Researcher: The target is a PIN domain-containing protein from Streptomyces, with this sequence: MADTSAVLAGYHQADPDHKAARDVLDAAPTLIMSPLVLAELDHLGRERMGYRTAMSMLDELQQKMAQGRLVVPELTSLDIERAQKIRKHYADLMLDLADATTVVLSATWQTTYVFTLDKRDFLALRPLGPHNSHFTLLPVGIRARTPSTQRQPRRPRRPRR

The starting design is a 92-residue minibinder: SKEEDDKDFMVVLILVTIEYILKELKRRGMSKKKADAIYARAKALLYKKAKGSSVADLEALNDELAELYGDLAADPDADLDAVVRAMLKLLQ

Co-folded model of the target and the binder:
């Protein structure tokens, strides 16, 4: 599953993780991406890298889709229902819908591999289905720094009673 | 409530585990029509069971279904009807 943070790093030459993220983008036979991640890439790509670089990124992603190297599945009503139940269960993480749909689609495509630099969120998330482990995060060997989750709200601890 | 939200999540986990089992059964030759009928039956049994279950009970149920999936996945000659009966029995 491809997440916004890591895909964006693969197109942002100034990113410290650019090379590691680029290597995954170039080597991966098939990536699967929520449509909401694609929308975030356009928005954040324009904001951080400028319009021309963001347009070039989306052109390459479209070419990968045409080659069968990137799949952008449809989201159903059931996918959104399950995504909201995930967000409510993990309320303290304050997951956005893009993160939650990545978890839902990972089960549909029967993969526990996530291409992300936001390791803390995905390490806390349980894969759906008959799994007894965490998600496996790519790129390998990236230090667990808190990347700015860039334009995401702060994640205050939810009070419990 | 937090407990209701956790139970709703456990139900999602279990439904997805059932979907893994049925996808494997379909890959081994079960018709889509038969798999859909079994899914509808399993879903109805799960919703009934979940009303009287704790979060811990639902976690244990998912662990048993995950084990059933693992046994199925590891045995290319598994009796598919026996797997269905075992799954439905766990949901009762």
């Amino acid at each position: 599953m491809a997440d916004t943070s890591a895909v964006l790093a693969g197109y942002h030459q100034a990113d410290p993780d650019h090379k590691a993220a680029r290597d995954v983008l170039d080597a991966a036979p098939t990536l699967i991406m929520s449509p909401l991640v694609l929308a975030e890439l356009d928005h954040l790509g324009r904001e951080r890298m400028g319009y021309r670089t963001a347009m070039s990124m989306l052109d390459e992603l479209q070419q990968k889709m045409a080659q069968g190297r990137l799949v952008v599945p449809e989201l159903t009503s059931l996918d959104i229902e399950r995504a909201q139940k995930i967000r409510k269960h993990y309320a303290d993480l304050m997951l956005d819908l893009a993160d939650a749909t990545t978890v839902v689609l990972s089960a549909t495509w029967q993969t526990t591999y996530v291409f992300t630099l936001d390791k803390r969120d995905f390490l806390a998330l349980r894969p759906l289905g008959p799994h007894n482990s965490h998600f496996t995060l790519l790129p390998v060997g990236i230090r667990a720094r808190t990347p700015s989750t860039q334009r995401q709200p702060r994640r205050p601890r939810r009070p419990r009673r | 409530s937090k407990e209701e939200d956790d139970k709703d999540f456990m139900v999602v986990l279990i439904l997805v585990t059932i979907e893994y089992i049925l996808k494997e059964l379909k890959r081994r030759g079960m018709s889509k029509k038969k798999a859909d009928a079994i899914y509808a039956r399993a879903k109805a049994l799960l919703y009934k069971k979940a009303k009287g279950s704790s979060v811990a009970d639902l976690e244990a149920l998912n662990d048993e279904l995950a084990e059933l999936y693992g046994d199925l996945a590891a045995d290319p000659d598994a009796d598919l009807d026996a797997v269905v009966r075992a799954m439905l029995k766990l949901l009762q």

How does it sit on the target?

Modeller: The structures and the effect of each change on binding are computed predictions, with no measurement to confirm them. The binder's first helix makes most of the interface. Its Phe9 and Val12 lie between a target helix, which carries Arg82, Lys85, Ile86 and His89, and the target's loop residue Leu128. Near one end, binder Asp6 hydrogen-bonds to target His89. Further along, binder Tyr20 rests against target Ala107, Gln110 and the loop from Gly129 to His131. The binder's third helix reaches target Arg126 and Pro130 in that same loop.

Researcher: What does Tyr20Lys do in the binder?

Modeller: It is predicted to weaken binding greatly, so Tyr20 stays. The tyrosine covers a broad patch and hydrogen-bonds to target His131, whereas lysine touches only Pro130. The binder also shifts, losing contacts that include its Glu59 salt bridge to target Arg126. A thin, flexible chain probably cannot replace the ring's surface.

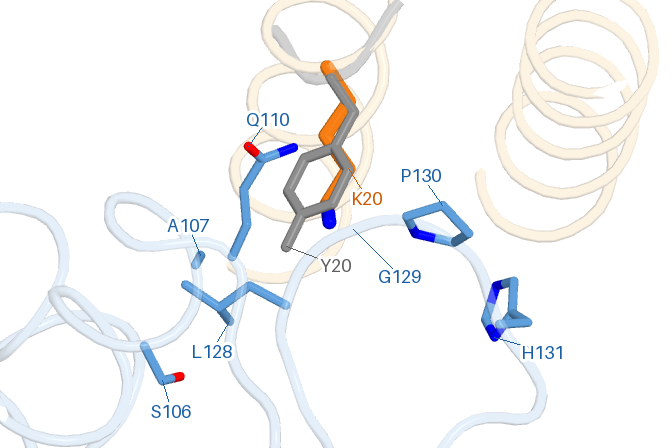
Tyr20Lys, with the old side chain in gray, the new one in orange, and target residues including Gln110, Pro130 and His131 in blue. Dashes in these pictures mark polar contacts in a single prediction; a bond that most other predictions lack is treated as absent in the text.

Researcher: And Asp6Gly?

Modeller: This candidate is much less likely to bind, by the model, and is dropped. The hydrogen bond to target His89 disappears, and binder Asp5, Val12 and Leu13 lose contacts too. Glycine has no side chain to offer the histidine and may also loosen the first helix.

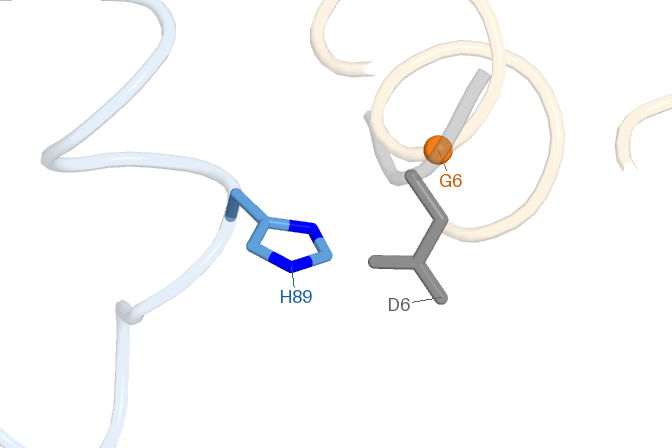
Asp6Gly beside target His89.

Researcher: What about Asp5Asn, next door?

Modeller: Predicted binding is about the same, so Asp5 remains. Either side chain lies against target Lys88, which suggests that the negative charge matters little here.

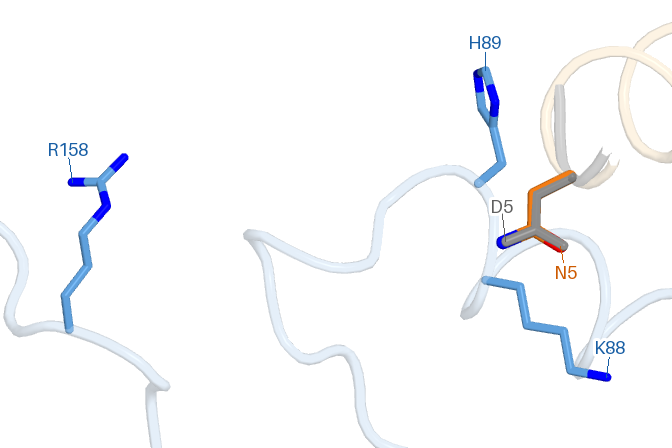
Asp5Asn with target Lys88 and His89.

Researcher: How does Phe9Tyr fare?

Modeller: It is predicted to bind more tightly and becomes the best design so far. The ring still meets target Ile86, His89 and Tyr90, and now hydrogen-bonds to Tyr90. It loses touch with target Leu128, as binder Val16 does with target Gly129. The site seems to suit an aromatic ring with a polar tip.

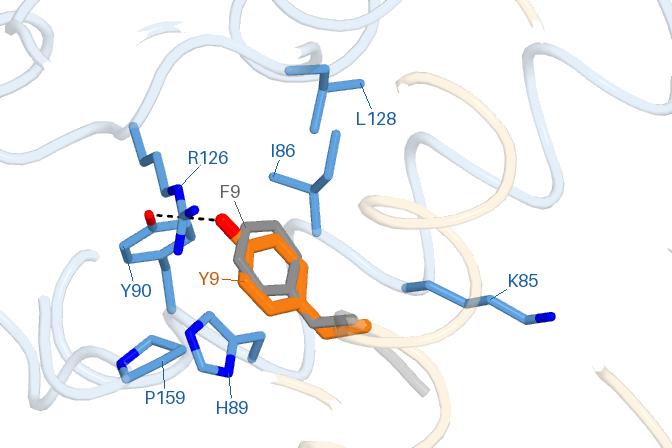
Phe9Tyr among target Ile86, His89, Tyr90 and Leu128.

Researcher: With Tyr9 in place, what do Asp8Ser and Val12Tyr do together?

Modeller: The modelled interaction gets much weaker, and neither is kept. Ser8 adds a hydrogen bond to target Lys85, while Tyr12 trades Lys85 for Ile86. Binder Tyr9 loses its hold on target Tyr90, and binder Lys2 its bond to the backbone of target His89. The bulky new ring may displace Tyr9, though removing a negative charge beside Lys85 could also cost something.

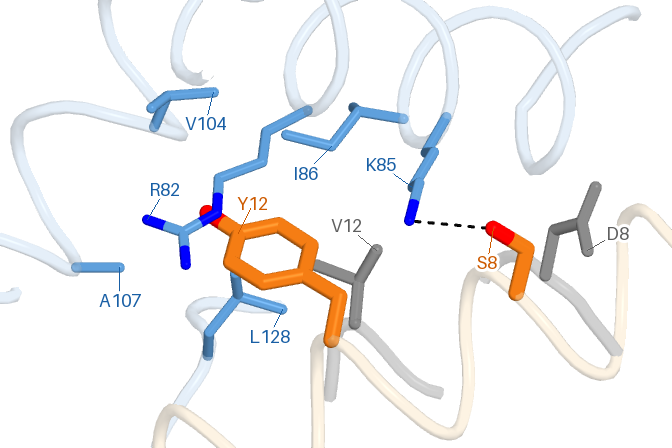
Asp8Ser and Val12Tyr near target Arg82, Lys85, Ile86 and Leu128.

Researcher: What about Tyr9Phe with Tyr69Gln?

Modeller: That pair is expected to hurt a great deal, so both tyrosines stay. Returning to Phe9 restores contact with target Leu128 but removes the hydrogen bond to Tyr90. In the third helix, Gln69 still touches target Pro130, though without a ring to lay against the proline. The reversal undoes the earlier gain, and the size of the drop suggests that Gln69 contributes too.

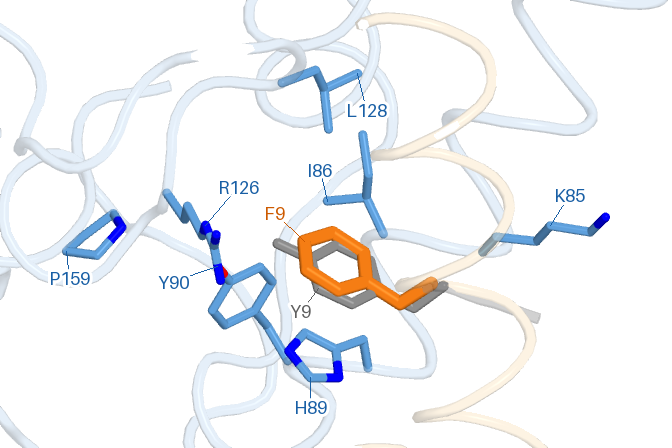
Tyr9Phe among target Ile86, His89, Tyr90 and Leu128.

Researcher: And Lys2Glu with Val12Ile?

Modeller: This candidate is predicted to bind more weakly and is set aside. Glu2 loses the lysine's hydrogen bond to the backbone of target His89 and finds no lasting partner. Ile12 meets target Arg82, Lys85 and Leu128 just as valine does. The lost bond is a plausible cause, but the extra bulk at position 12 cannot be excluded.

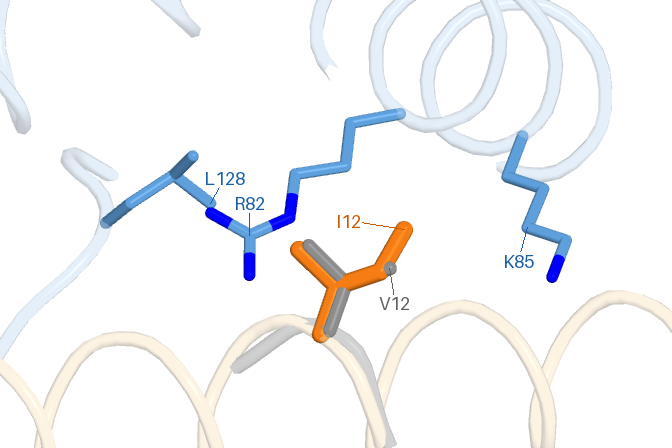
Val12Ile with target Arg82, Lys85 and Leu128.

Researcher: What happens with Tyr20Phe and Tyr69Thr?

Modeller: They are predicted to weaken binding sharply, and neither carries forward. Phe20 stays against target Gln110, Gly129 and Pro130 but loses Ala107 and His131, hydrogen bond included. Thr69 still reaches Pro130 with a smaller side chain. Binder Lys23 gains a hydrogen bond to target Gln110, apparently without compensating. Either change could be responsible.

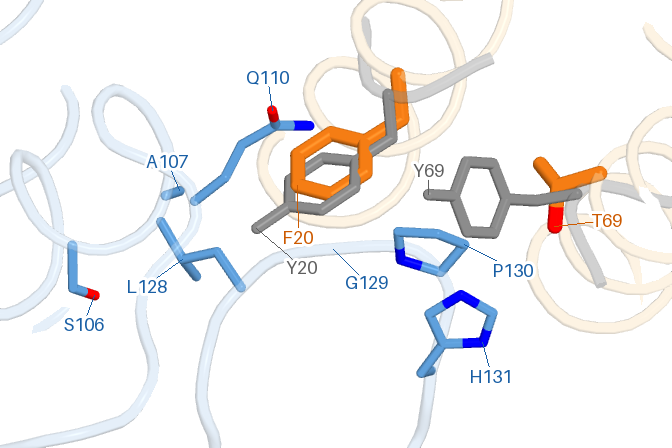
Tyr20Phe and Tyr69Thr near target Ala107, Gln110, Pro130 and His131.

Researcher: How about Leu13Gln with Gly70His?

Modeller: The modelled interaction gets stronger, making this the best design so far, with Tyr9 retained. Leu13 simply rests against target Arg126 and Leu128. Gln13 keeps Leu128 and hydrogen-bonds to the backbone of Pro127 and Gly129. In the third helix, His70 bonds to the backbone of target Pro130, where glycine makes no lasting contact. Binder Thr17 also settles against the loop, while Tyr20 leaves target Gly129. The loop's backbone appears to welcome polar partners, although the credit cannot be divided between the changes.

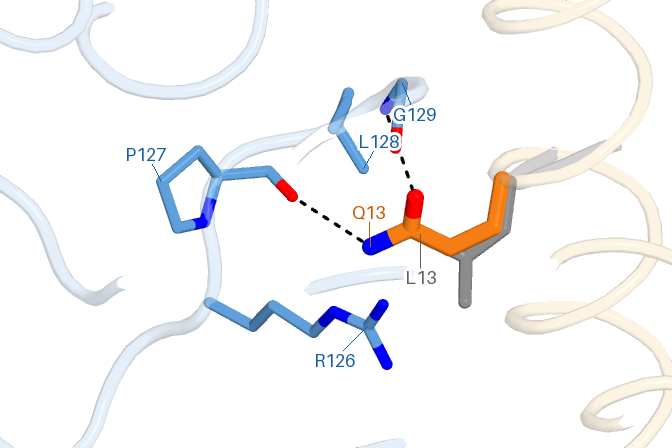
Leu13Gln along target Arg126, Pro127, Leu128 and Gly129.

Researcher: From there, what do Asp5Glu and Val12Tyr do?

Modeller: They are expected to hurt and are not adopted. Glu5 keeps the contact with target Lys88, and Tyr12 again exchanges target Lys85 for Ile86. New contacts appear elsewhere, including a bond from binder Lys2 to the backbone of target Lys88, so the contacts give no clear explanation. Still, both candidates with Tyr12 fall behind, hinting that it is too large.

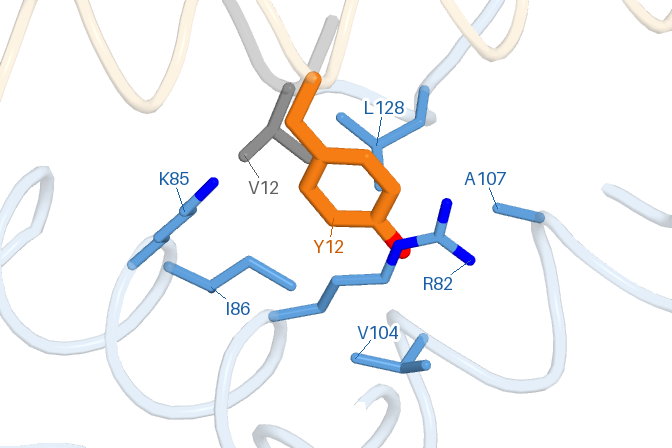
Val12Tyr near target Arg82, Lys85, Ile86 and Leu128.

Researcher: What about Tyr39Phe, in the second helix?

Modeller: It is expected neither to help nor to hurt, and Tyr39 stays. The tyrosine only grazes target Arg82 and phenylalanine makes no stable contact, so there seems little to lose.

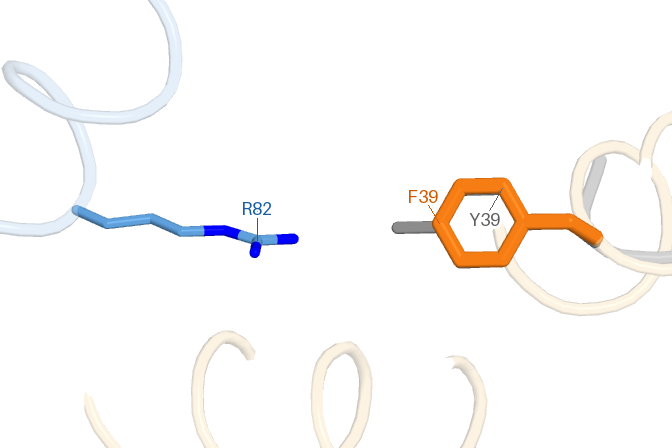
Tyr39Phe with target Arg82.

Researcher: And Asp6Glu with Lys23His?

Modeller: By the model, this candidate is less likely to bind, so it is dropped. Glu6 preserves the hydrogen bond to target His89, and His23 adds one to target Gln110, which lysine only touches. These contacts do not explain the decline. The longer acid might fit less comfortably, or histidine might suit the first helix less well.

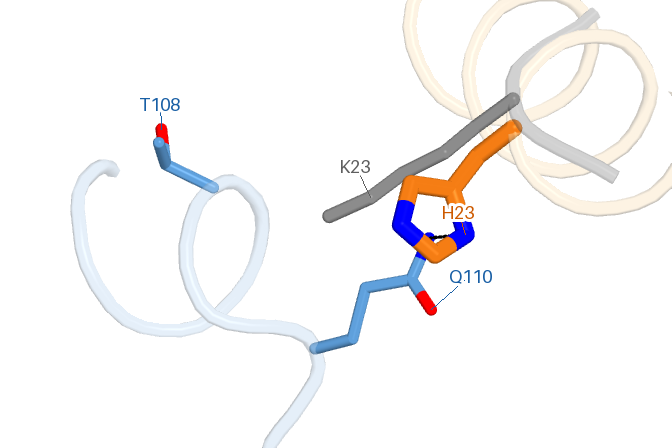
Lys23His beside target Thr108 and Gln110.

Researcher: What comes of Asp6Pro with Ala66Ile?

Modeller: The design is predicted to bind far more weakly, and both changes are discarded. Pro6 loses target His89, while Ile66, in the third helix, keeps alanine's contact with target Pro130. Binder Tyr9 comes away from target Ile86, and binder Thr17 from the loop. Proline lacks the backbone NH that helices use, and the glycine result also points to position 6, but Ile66 may share the blame.

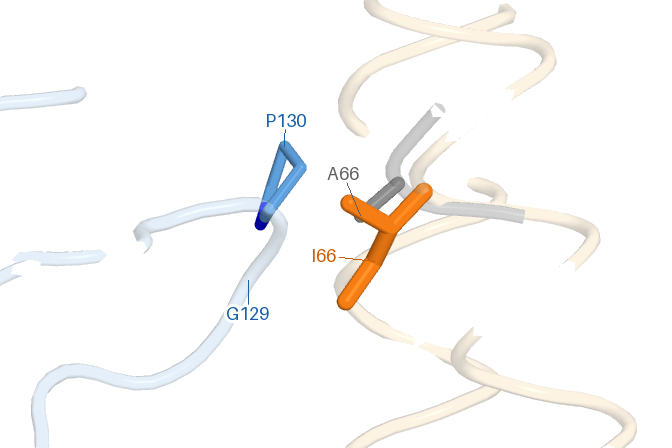
Ala66Ile beside target Gly129 and Pro130.

Researcher: And Leu15Pro alone?

Modeller: It is predicted to weaken binding, so Leu15 stays. Both residues merely brush target Arg82, and no contact is lost elsewhere. The likely cost is strain from a proline in the middle of the main binding helix.

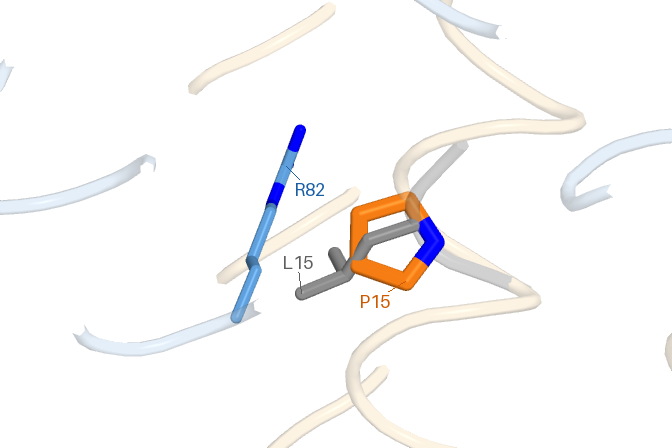
Leu15Pro with target Arg82.

Researcher: What does Gln13Ser do?

Modeller: The modelled interaction is essentially unchanged, and Gln13 is kept. Serine still bonds to the backbone of target Gly129 but loses Pro127 and Leu128. Meanwhile, binder Thr17 gains a backbone bond to Gly129, and binder Tyr9 reaches Leu128. A short polar residue seems sufficient, perhaps because its neighbours make up the difference.

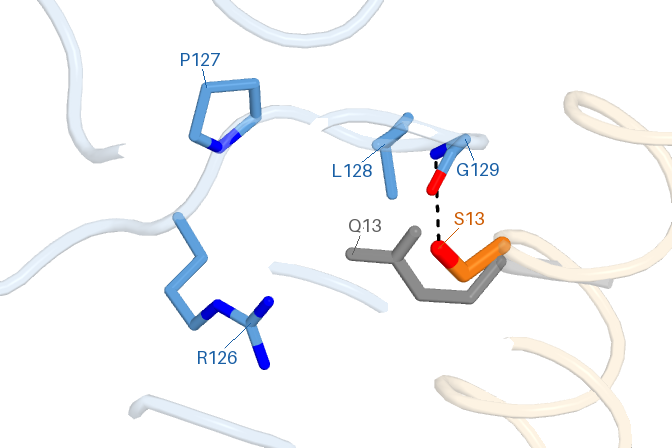
Gln13Ser along target Pro127, Leu128 and Gly129.

Researcher: How do Val12Asp and Ala74Lys fare?

Modeller: Together they are expected to hurt, and neither is retained. Asp12 forms a salt bridge with target Lys85 but gives up Leu128. Position 74, in the third helix, has no settled target contact before or after. The salt bridge probably fails to repay the cost of putting a charge in a partly nonpolar site, though an indirect effect of Lys74 remains possible.

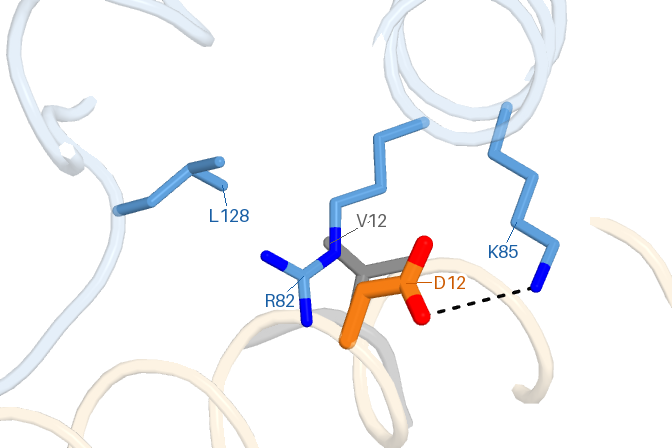
Val12Asp with target Arg82, Lys85 and Leu128.

Researcher: What about Ala66Met?

Modeller: It is about as likely to bind, by the model, so Ala66 stays. Methionine touches target Pro130 as alanine does. Binder Tyr20 regains target Gly129 while binder Thr17 loses its loop contacts, so the extra bulk seems to rearrange the fit without adding to it.

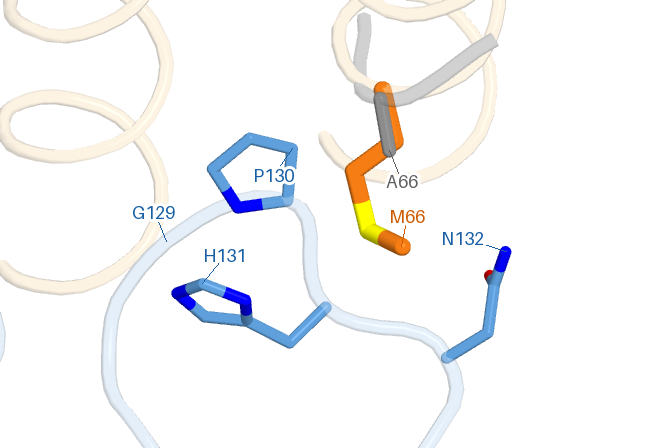
Ala66Met near target Gly129, Pro130 and His131.

Researcher: And Tyr20Phe with His70Phe?

Modeller: Predicted binding stays about level, and the pair is not adopted. The hydrogen bonds to target His131 and the Pro130 backbone vanish, but both new rings lie against those residues, and Phe20 also reaches target Ala107. Binder Thr17 and Tyr39 gain hydrogen bonds to target Gly129 and Arg82, respectively. These gains may offset the losses, so the Tyr20 hydroxyl appears dispensable in this setting.

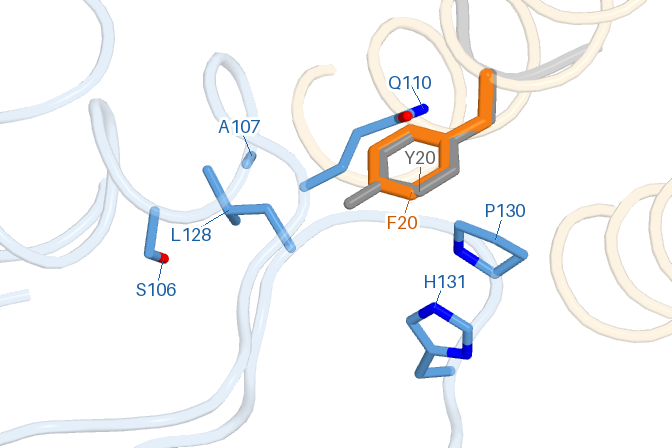
Tyr20Phe near target Ala107, Gln110, Pro130 and His131.

Researcher: Which design is best overall?

Modeller: The one carrying Phe9Tyr, Leu13Gln and Gly70His, which is predicted to bind much more tightly than the start and has a confidently modelled interface. Its sequence is: SKEEDDKDYMVVQILVTIEYILKELKRRGMSKKKADAIYARAKALLYKKAKGSSVADLEALNDELAELYHDLAADPDADLDAVVRAMLKLLQ

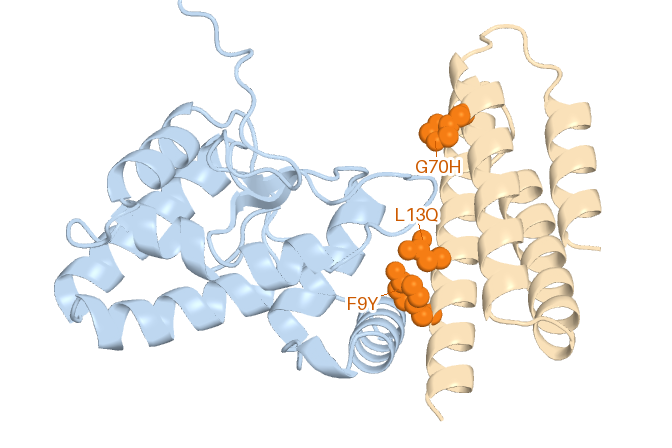
The whole final complex, with the target in pale blue, the binder in pale orange, and Phe9Tyr, Leu13Gln and Gly70His as orange spheres.

Researcher: So what does this target want from a binder?

Modeller: The predictions favor an unbroken first helix spanning the target's helix and loop. Facing the target helix, they favor binder Asp6 for His89, binder Tyr9 for its ring and its bond to Tyr90, and a compact nonpolar valine at position 12.

Along the target loop, they favor the pairing of Gln13 and His70, which bond to its backbone, with serine an equal option at 13. Position 20 appears to need an aromatic ring near target Pro130 and His131, and phenylalanines at 20 and 70 together are tolerated. Tyr69 seems worth keeping, although its replacements only come alongside other changes. Binder Asn5, Phe39 and Met66 each make little difference.

The predictions argue against glycine at 6, proline in the first helix and lysine at 20. Less certainly, since the evidence comes from paired changes, they also argue against bulk or charge at 12, even when it brings a new contact.